Side-chain swaps in a minibinder against DinB

A methionine juts from a helix of the target, DNA damage-inducible protein DinB, into a cluster of aromatic and aliphatic side chains on a 70-residue minibinder. Around it, the target offers aromatic rings, lysines and a group of histidines. Computer prediction, not measurement, supplies every structure and outcome here.

Target sequence: MNNIIEFPSASEYPSYAEMYMKWVKKDGNLIKQLEDSLQKTKKLISTLPEDTLNFRYKKNKWSIKEILVHIIDDERIYAYRALAFARNDKTNLPGFEQDNYINNAYASERSIDNIMEEYEAIRKSTIALYDGFSNKVLTRQGIANGNLASVRALGYHILGHELHHINVIEALYLKAFK

Starting binder: SQEEENQRLAKKLRDLVKAGSSKKEVTSQWEKVFKAYIDNKKAHTLLVILFDEYVDYSKANNFTKMSDIS

Backbone model:
């Protein structure tokens, strides 16, 4: 299997995604970065007490548990988009209502161990999916939520979206940024 | 200076958001801020904060189904 997944050109993803793409290394090692980012995230979360995991830095913002469930939901949906486009499915795919998903996730009722178990499972599934793609399908494109994206762009979006949210946690919830 | 210009761009974005300005004006100003700050690692906390405010504005005005940032 080819482990190099080249970073997409800007035409392969919507312009708002640049905020996520800024965090990734553009070295073609998407799978390695997904593995490393999982381990970094697990290590960070393992250091946080329950009060911190339930903390909201503003009244109407998500808690850290809710952010983690959102990362999981986003990855699952983006991996489905990647699968569909890689299979040359031309169906326009819907968006999803993120706040409604979190409002119905009841993340505060889940232990952090249960949440992180799902997190690791979905990441391993994403890695297996991308490891199984032939190079031929990586540039295939489709429409989801009205936006064009390639298979490889969806993979980098998963990584960048996670990294963006981890930076939000560190900057706004933990105030660890220097 | 470039730093003074960057601060002026960020202030203009916040002013447009507070004023309830049009989607076109706010989105255009966000793009200028993003381009000015994208490579400045000392400003990445500010960039994260400004993006969060832009997303809140977009949701409040029913403009977008963008990925959420919180």
């Amino acid at each position: 299997m080819n482990n190099i997944i080249e970073f997409p050109s800007a035409s392969e993803y919507p312009s708002y995604a640049e905020m996520y793409m800024k965090w990734v290394k553009k070295d073609g090692n998407l799978i390695k970065q997904l593995e490393d980012s999982l381990q970094k995230t697990k290590k960070l979360i393992s250091t946080l007490p329950e009060d911190t995991l339930n903390f909201r830095y503003k009244k109407n913002k998500w808690s850290i548990k809710e952010i983690l469930v959102h990362i999981i939901d986003d990855e699952r949906i983006y991996a489905y988009r990647a699968l569909a486009f890689a299979r040359n499915d031309k169906t326009n795919l819907p968006g999803f209502e993120q706040d409604n998903y979190i409002n119905n996730a009841y993340a505060s009722e889940r232990s952090i161990d249960n949440i992180m178990e799902e997190y690791e499972a979905i990441r391993k599934s994403t890695i297996a999916l991308y490891d199984g793609f032939s190079n031929k399908v990586l540039t295939r494109q489709g429409i989801a939520n009205g936006n064009l994206a390639s298979v490889r762009a969806l993979g980098y979006h998963i990584l960048g979206h996670e990294l963006h949210h981890i930076n939000v946690i560190e900057a706004l919830y933990l105030k660890a940024f220097k | 200076s470039q730093e003074e210009e960057n601060q002026r761009l960020a202030k203009k974005l916040r002013d447009l958001v507070k004023a309830g300005s049009s989607k076109k004006e706010v989105t255009s100003q966000w793009e200028k801020v993003f381009k000015a700050y994208i490579d400045n690692k000392k400003a990445h906390t500010l960039l994260v904060i400004l993006f969060d405010e832009y997303v809140d504005y977009s949701k409040a005005n029913n403009f977008t189904k963008m990925s959420d940032i919180s």

The binder meets DinB with its second and third helices and its tail loop. Each mutant is made from the working design, the best binder so far, and compared with it.

The first mutant is p.Val48Ile, in the third helix, where valine rests against target Trp23 and Val168. With this swap, predicted affinity rises. Isoleucine keeps both partners and also reaches target Asn167, so its extra carbon probably fills spare room. Ile48 joins the working design.

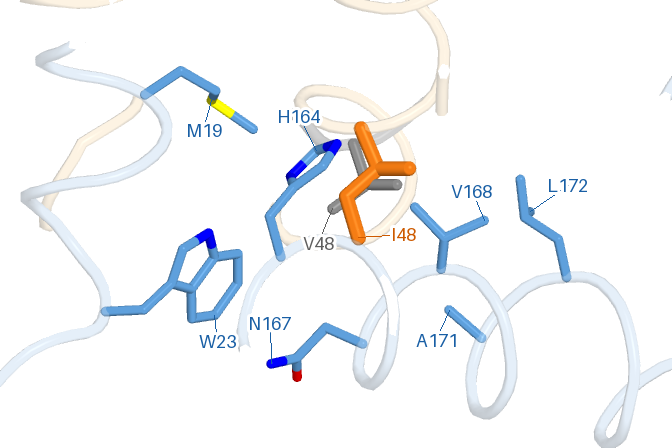
The p.Val48Ile swap, with the old side chain gray, the new one orange and target residues, including Trp23, Asn167 and Val168, blue. The close-ups each come from a single predicted structure, whose polar contacts are dashed; the text follows the consensus of the predictions, so the two can differ.

In the tail, p.Lys65Tyr replaces a lysine whose backbone hydrogen-bonds to target Asn147. Modeling suggests that the binder loses affinity. Tyrosine lies against target Tyr16, but the backbone bond disappears and binder Phe51 parts from target Tyr20. The ring may pull the tail out of position, and Lys65 stays.

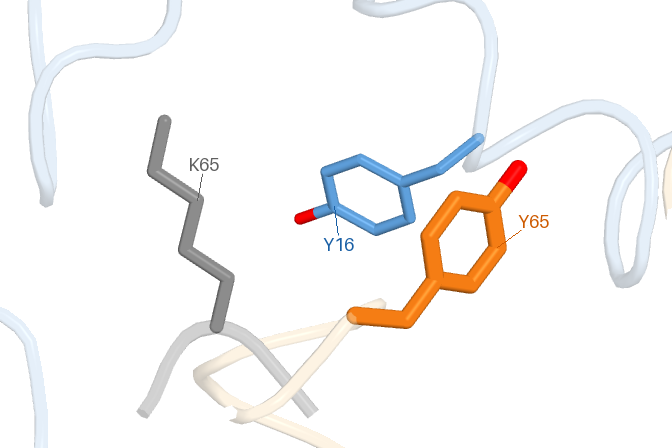
The p.Lys65Tyr swap beside target Tyr16, with the old binder laid onto the new pose.

At the tail's tip, p.Ser70Leu changes a serine that only grazes target His164 and His165. Against the working design, the swap sharply lowers predicted affinity. Leucine contacts target Trp62 and Gln98, and its backbone bonds to target His70, His161 and His165. Despite these contacts, a bulky nonpolar group may suit this largely polar corner poorly. Serine is retained.

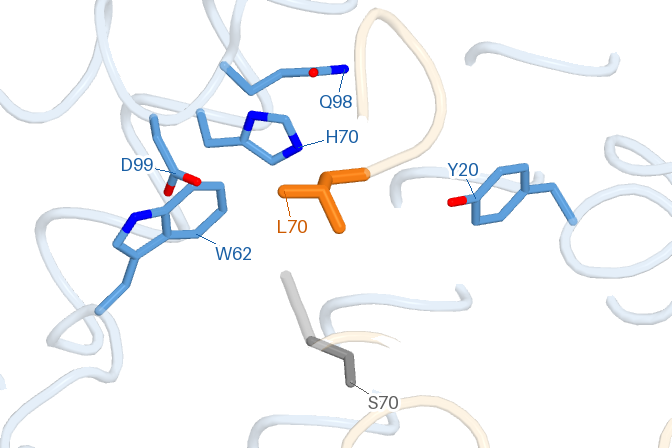
The p.Ser70Leu swap near target Trp62, His70 and Gln98, with the old binder overlaid on the new pose.

The second-helix mutant p.Phe34Gln removes a ring lying across target Glu18, Met19 and Lys22. The result is predicted to be a looser binder than the working design. Glutamine still touches Met19 and bonds to the backbone of target Ser15, but this probably cannot replace the ring's broad nonpolar cover. Phe34 remains.

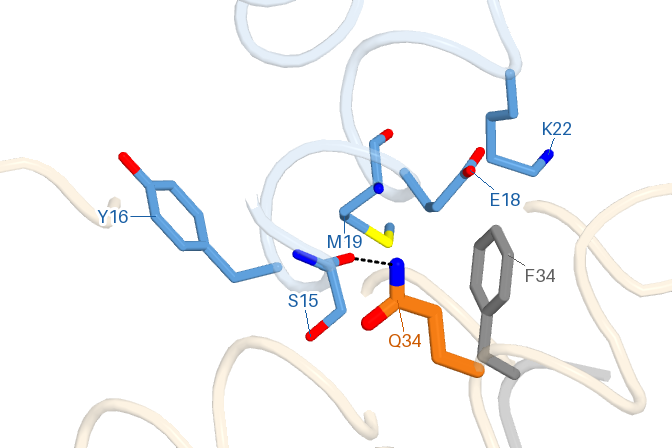
The p.Phe34Gln swap with target Ser15, Glu18, Met19 and Lys22.

In the third helix, p.His44Asp replaces a histidine that touches target Trp23 and hydrogen-bonds to target Asn167. Edited this way, the binder is expected to bind more strongly. Aspartate gives up Asn167, keeps Trp23 and forms a salt bridge with target Lys22, which also gains a bond to the backbone of binder Ile38. Pairing with the lysine's positive charge is the likely benefit, and Asp44 is adopted.

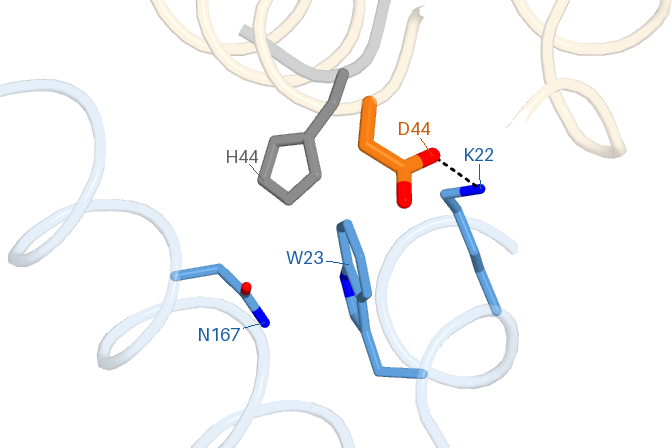
The p.His44Asp swap with target Lys22, Trp23 and Asn167.

One turn along, p.Leu47Arg alters a leucine nestled against target Met19 and Lys22. With this swap, computed affinity falls steeply. The model cannot place the mutant reliably, so its contacts are unknown. Plausibly, a long positive side chain fares badly between a methionine and a lysine. Leu47 stays.

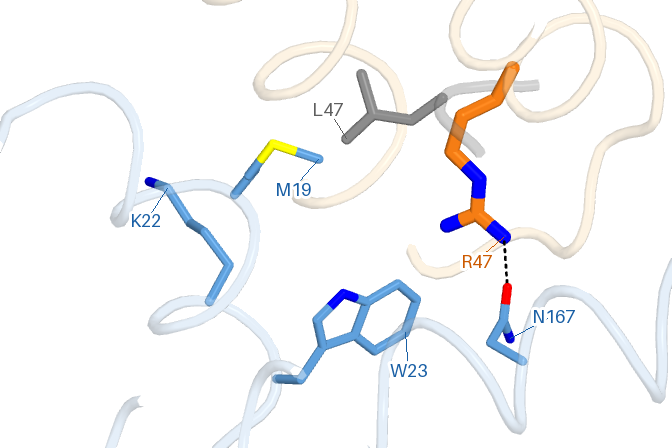
The p.Leu47Arg swap with target Met19, Lys22 and Trp23.

The tail mutant p.Met66Gly removes a side chain with no consistent target partner. Modeling suggests that the binder gains affinity. Glycine only brushes target Phe96, Glu97 and Asn145, but binder Asp68 now hydrogen-bonds to target Tyr16, and binder Ser70 to target His70 and His161. Glycine's backbone freedom may let its neighbors settle more favorably. Gly66 is carried forward.

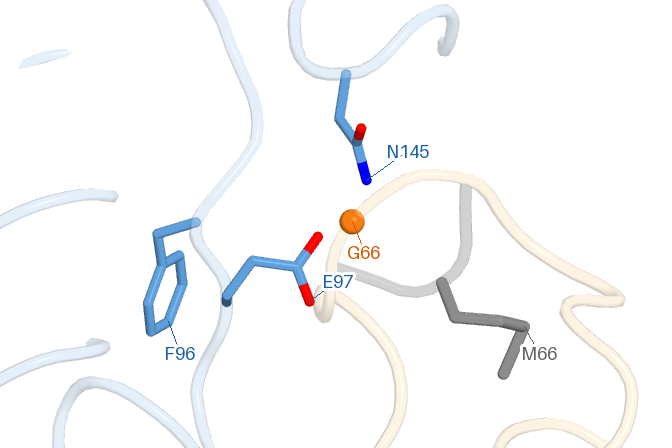
The p.Met66Gly swap near target Phe96, Glu97 and Asn145, with the old binder laid onto the new pose.

Back in the third helix, p.Ile49Leu reshapes a side chain touching target Leu172. With the working design as the baseline, predicted affinity is about unchanged. Leucine meets the same partner, suggesting that either branching pattern serves. The working design keeps Ile49.

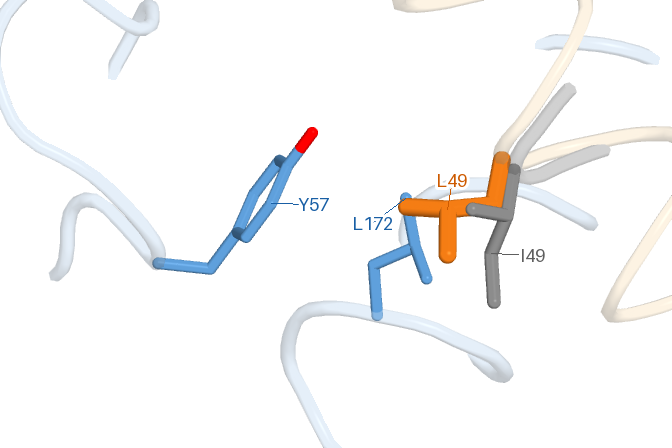
The p.Ile49Leu swap with target Tyr57 and Leu172.

The mutant p.Ser67Met changes a tail serine whose backbone bonds to target Gln98. The resulting binder is modeled as tighter than the working design. Methionine leans on target Tyr16, while the neighboring binder backbone gains bonds to target Asn147, Tyr16 and Tyr20. A flexible nonpolar chain against an aromatic ring probably helps anchor the tail, and Met67 is kept.

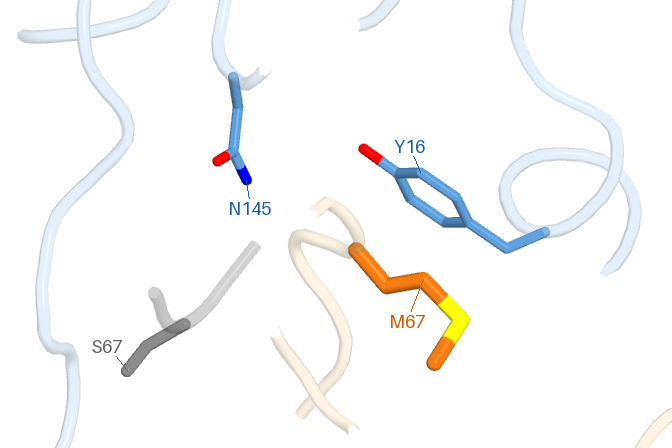
The p.Ser67Met swap near target Tyr16 and Asn145, with the old binder overlaid on the new pose.

The swap p.Ile48Tyr revisits the third-helix isoleucine, now surrounded by target Trp23, Asn167, Val168 and Leu172. So edited, the binder is expected to bind far less strongly. Tyrosine adds contact with target Ala171 and a hydrogen bond to Asn167, yet binder Asp44 loses its salt bridge and binder Trp30 leaves target Met19. A space that favors isoleucine over valine seems too small to take a ring without shifting the binder. Ile48 stays.

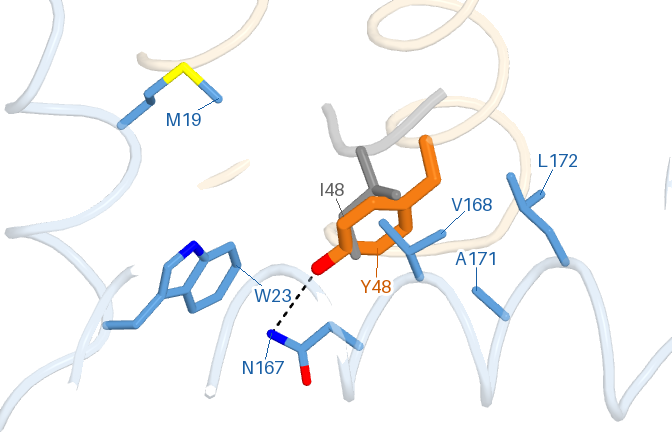
The p.Ile48Tyr swap with target Trp23, Asn167, Val168, Ala171 and Leu172.

In the same helix, p.Phe51Tyr adds a hydroxyl to a ring set against target Met19, Tyr20 and His164. With this swap, predicted affinity stays about where it was. Tyrosine keeps those contacts and hydrogen-bonds to Tyr20, while the backbone of binder Asp68 loses its bond to that residue. The gain and loss may cancel, and Phe51 is retained.

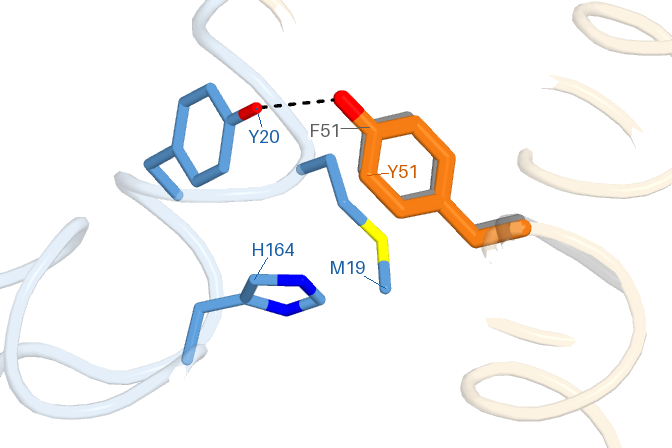
The p.Phe51Tyr swap with target Met19, Tyr20 and His164.

The mutant p.Asp44Phe replaces the third-helix aspartate that pairs with target Lys22 and touches target Trp23. Modeling indicates a loss of affinity. Phenylalanine still meets Trp23 but cannot form the salt bridge. With histidine also ranking below aspartate, negative charge appears more useful here than a ring. Asp44 remains.

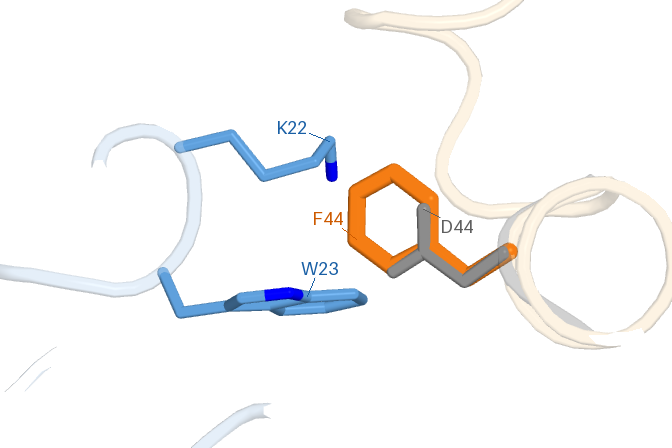
The p.Asp44Phe swap with target Lys22 and Trp23.

Farther along that helix, p.Asp52Leu removes an aspartate that hydrogen-bonds to target Tyr57 and forms a salt bridge with target Lys61. Relative to the working design, it greatly lowers computed affinity. Leucine contacts target Val168 instead, and the tail loses bonds to target Tyr16 and His161. Although similar in shape, leucine apparently offers nothing to match the carboxylate's polar pairing. Asp52 stays.

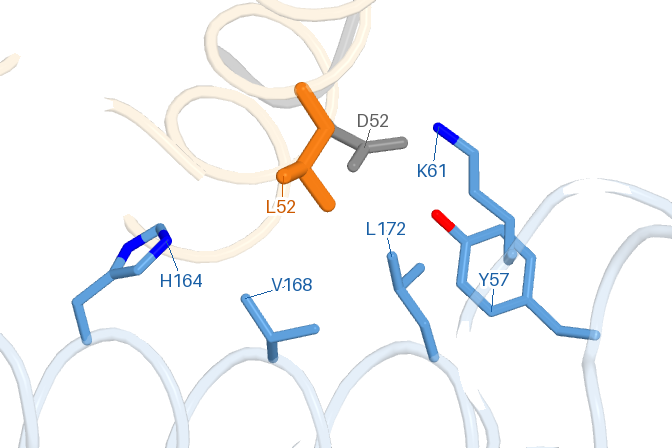
The p.Asp52Leu swap with target Tyr57, Lys61 and Val168.

A double mutant combines p.Ile38Lys in the second helix with p.Ser58Leu in the third. The isoleucine touches target Lys22 and bonds to it through the backbone, while the serine has no lasting target contact. The result is predicted to be a tighter binder than the working design. Lys38 keeps only the backbone bond, Leu58 finds no regular partner, and binder Asp68 loses bonds to target Tyr16 and Tyr20. The contacts do not explain the gain, and neither swap can be credited alone. Both are carried forward.

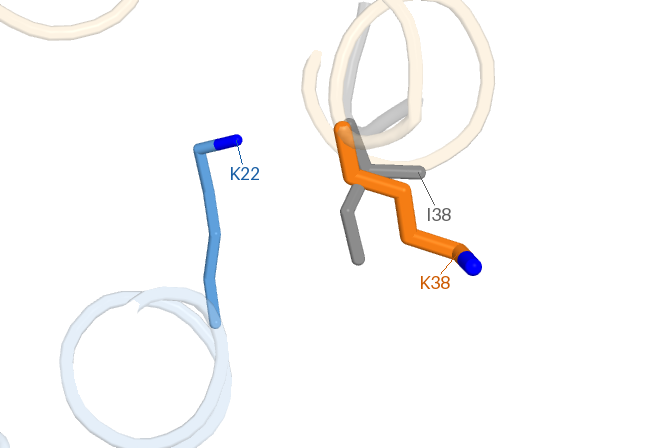
The p.Ile38Lys swap beside target Lys22.

The mutant p.Ser70Asn returns to the tail's tip, where serine now touches target Trp62 and hydrogen-bonds to target His70, His161 and His165, with a backbone bond to target Tyr20. Edited this way, the binder is expected to bind about as strongly. Asparagine keeps Tyr20 and Trp62 and rests against His165, but loses the histidine bonds. Taken with the leucine result, this suggests that a compact polar residue matters more than those particular bonds. Ser70 is retained.

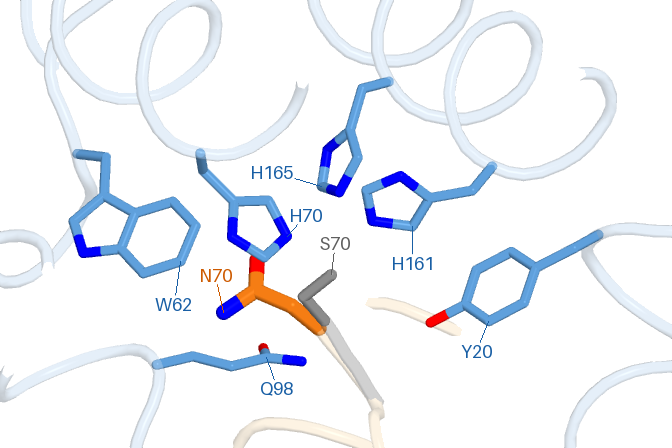
The p.Ser70Asn swap with target Tyr20, Trp62, His70, His161 and His165.

Nearby, p.Asp68Ala trims a tail aspartate that forms a salt bridge with target Arg81, hydrogen-bonds to target Tyr78 and Asn145, and lies against target Tyr16, bonding to it through the backbone. With this swap, predicted affinity falls. Alanine touches only target Phe96, so losing the polar network is the likely cause. Asp68 stays.

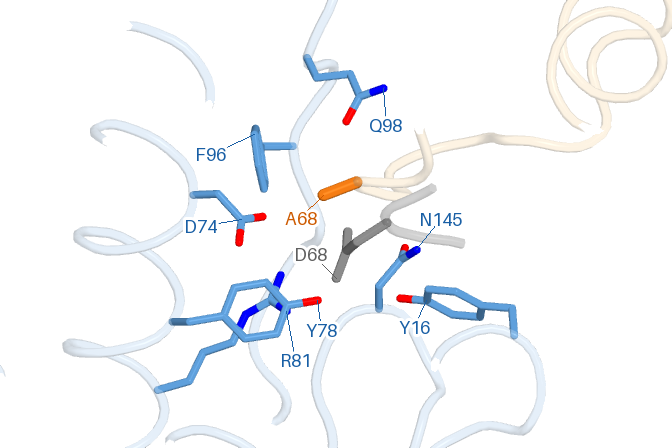
The p.Asp68Ala swap with target Tyr16, Tyr78, Arg81, Phe96 and Asn145.

The best design overall carries p.Ile38Lys, p.His44Asp, p.Val48Ile, p.Ser58Leu, p.Met66Gly and p.Ser67Met. It ranks far above the starting binder in the predictions, and its interface is modeled with confidence.

Final binder: SQEEENQRLAKKLRDLVKAGSSKKEVTSQWEKVFKAYKDNKKADTLLIILFDEYVDYLKANNFTKGMDIS

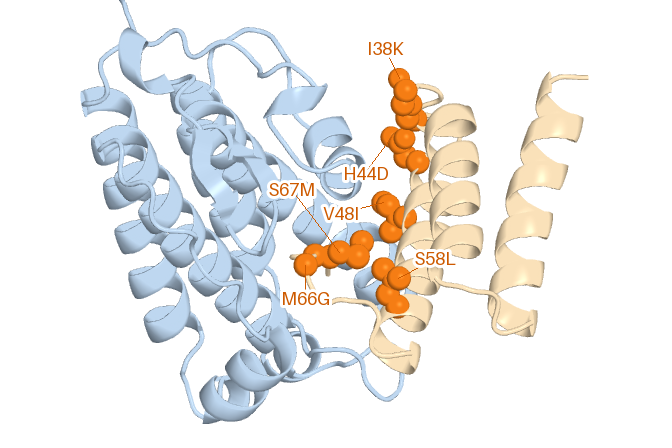
The whole final complex, with the target pale blue, the binder pale orange and side chains that differ from the start as orange spheres.

Against DinB, the predictions favor a closely fitted nonpolar center. Binder Trp30, Phe34, Leu47 and Phe51 surround target Met19, while binder Ile48 and Ile49 cover the patch from target Trp23 to Leu172. Position 48 does best with a medium-sized aliphatic chain, whereas 49 also accepts leucine and 51 tyrosine. A polar amide at 34, arginine at 47 and a large ring at 48 are best avoided.

Around that center, the predictions favor aspartates at binder positions 44, 52 and 68, facing target Lys22, Lys61 and Arg81 respectively; the nonpolar replacement tried at each lowers modeled affinity. In the tail, they favor lysine over tyrosine at 65, a flexible glycine at 66, methionine at 67 against target Tyr16, and a small polar residue rather than leucine at 70 beside the target's histidines.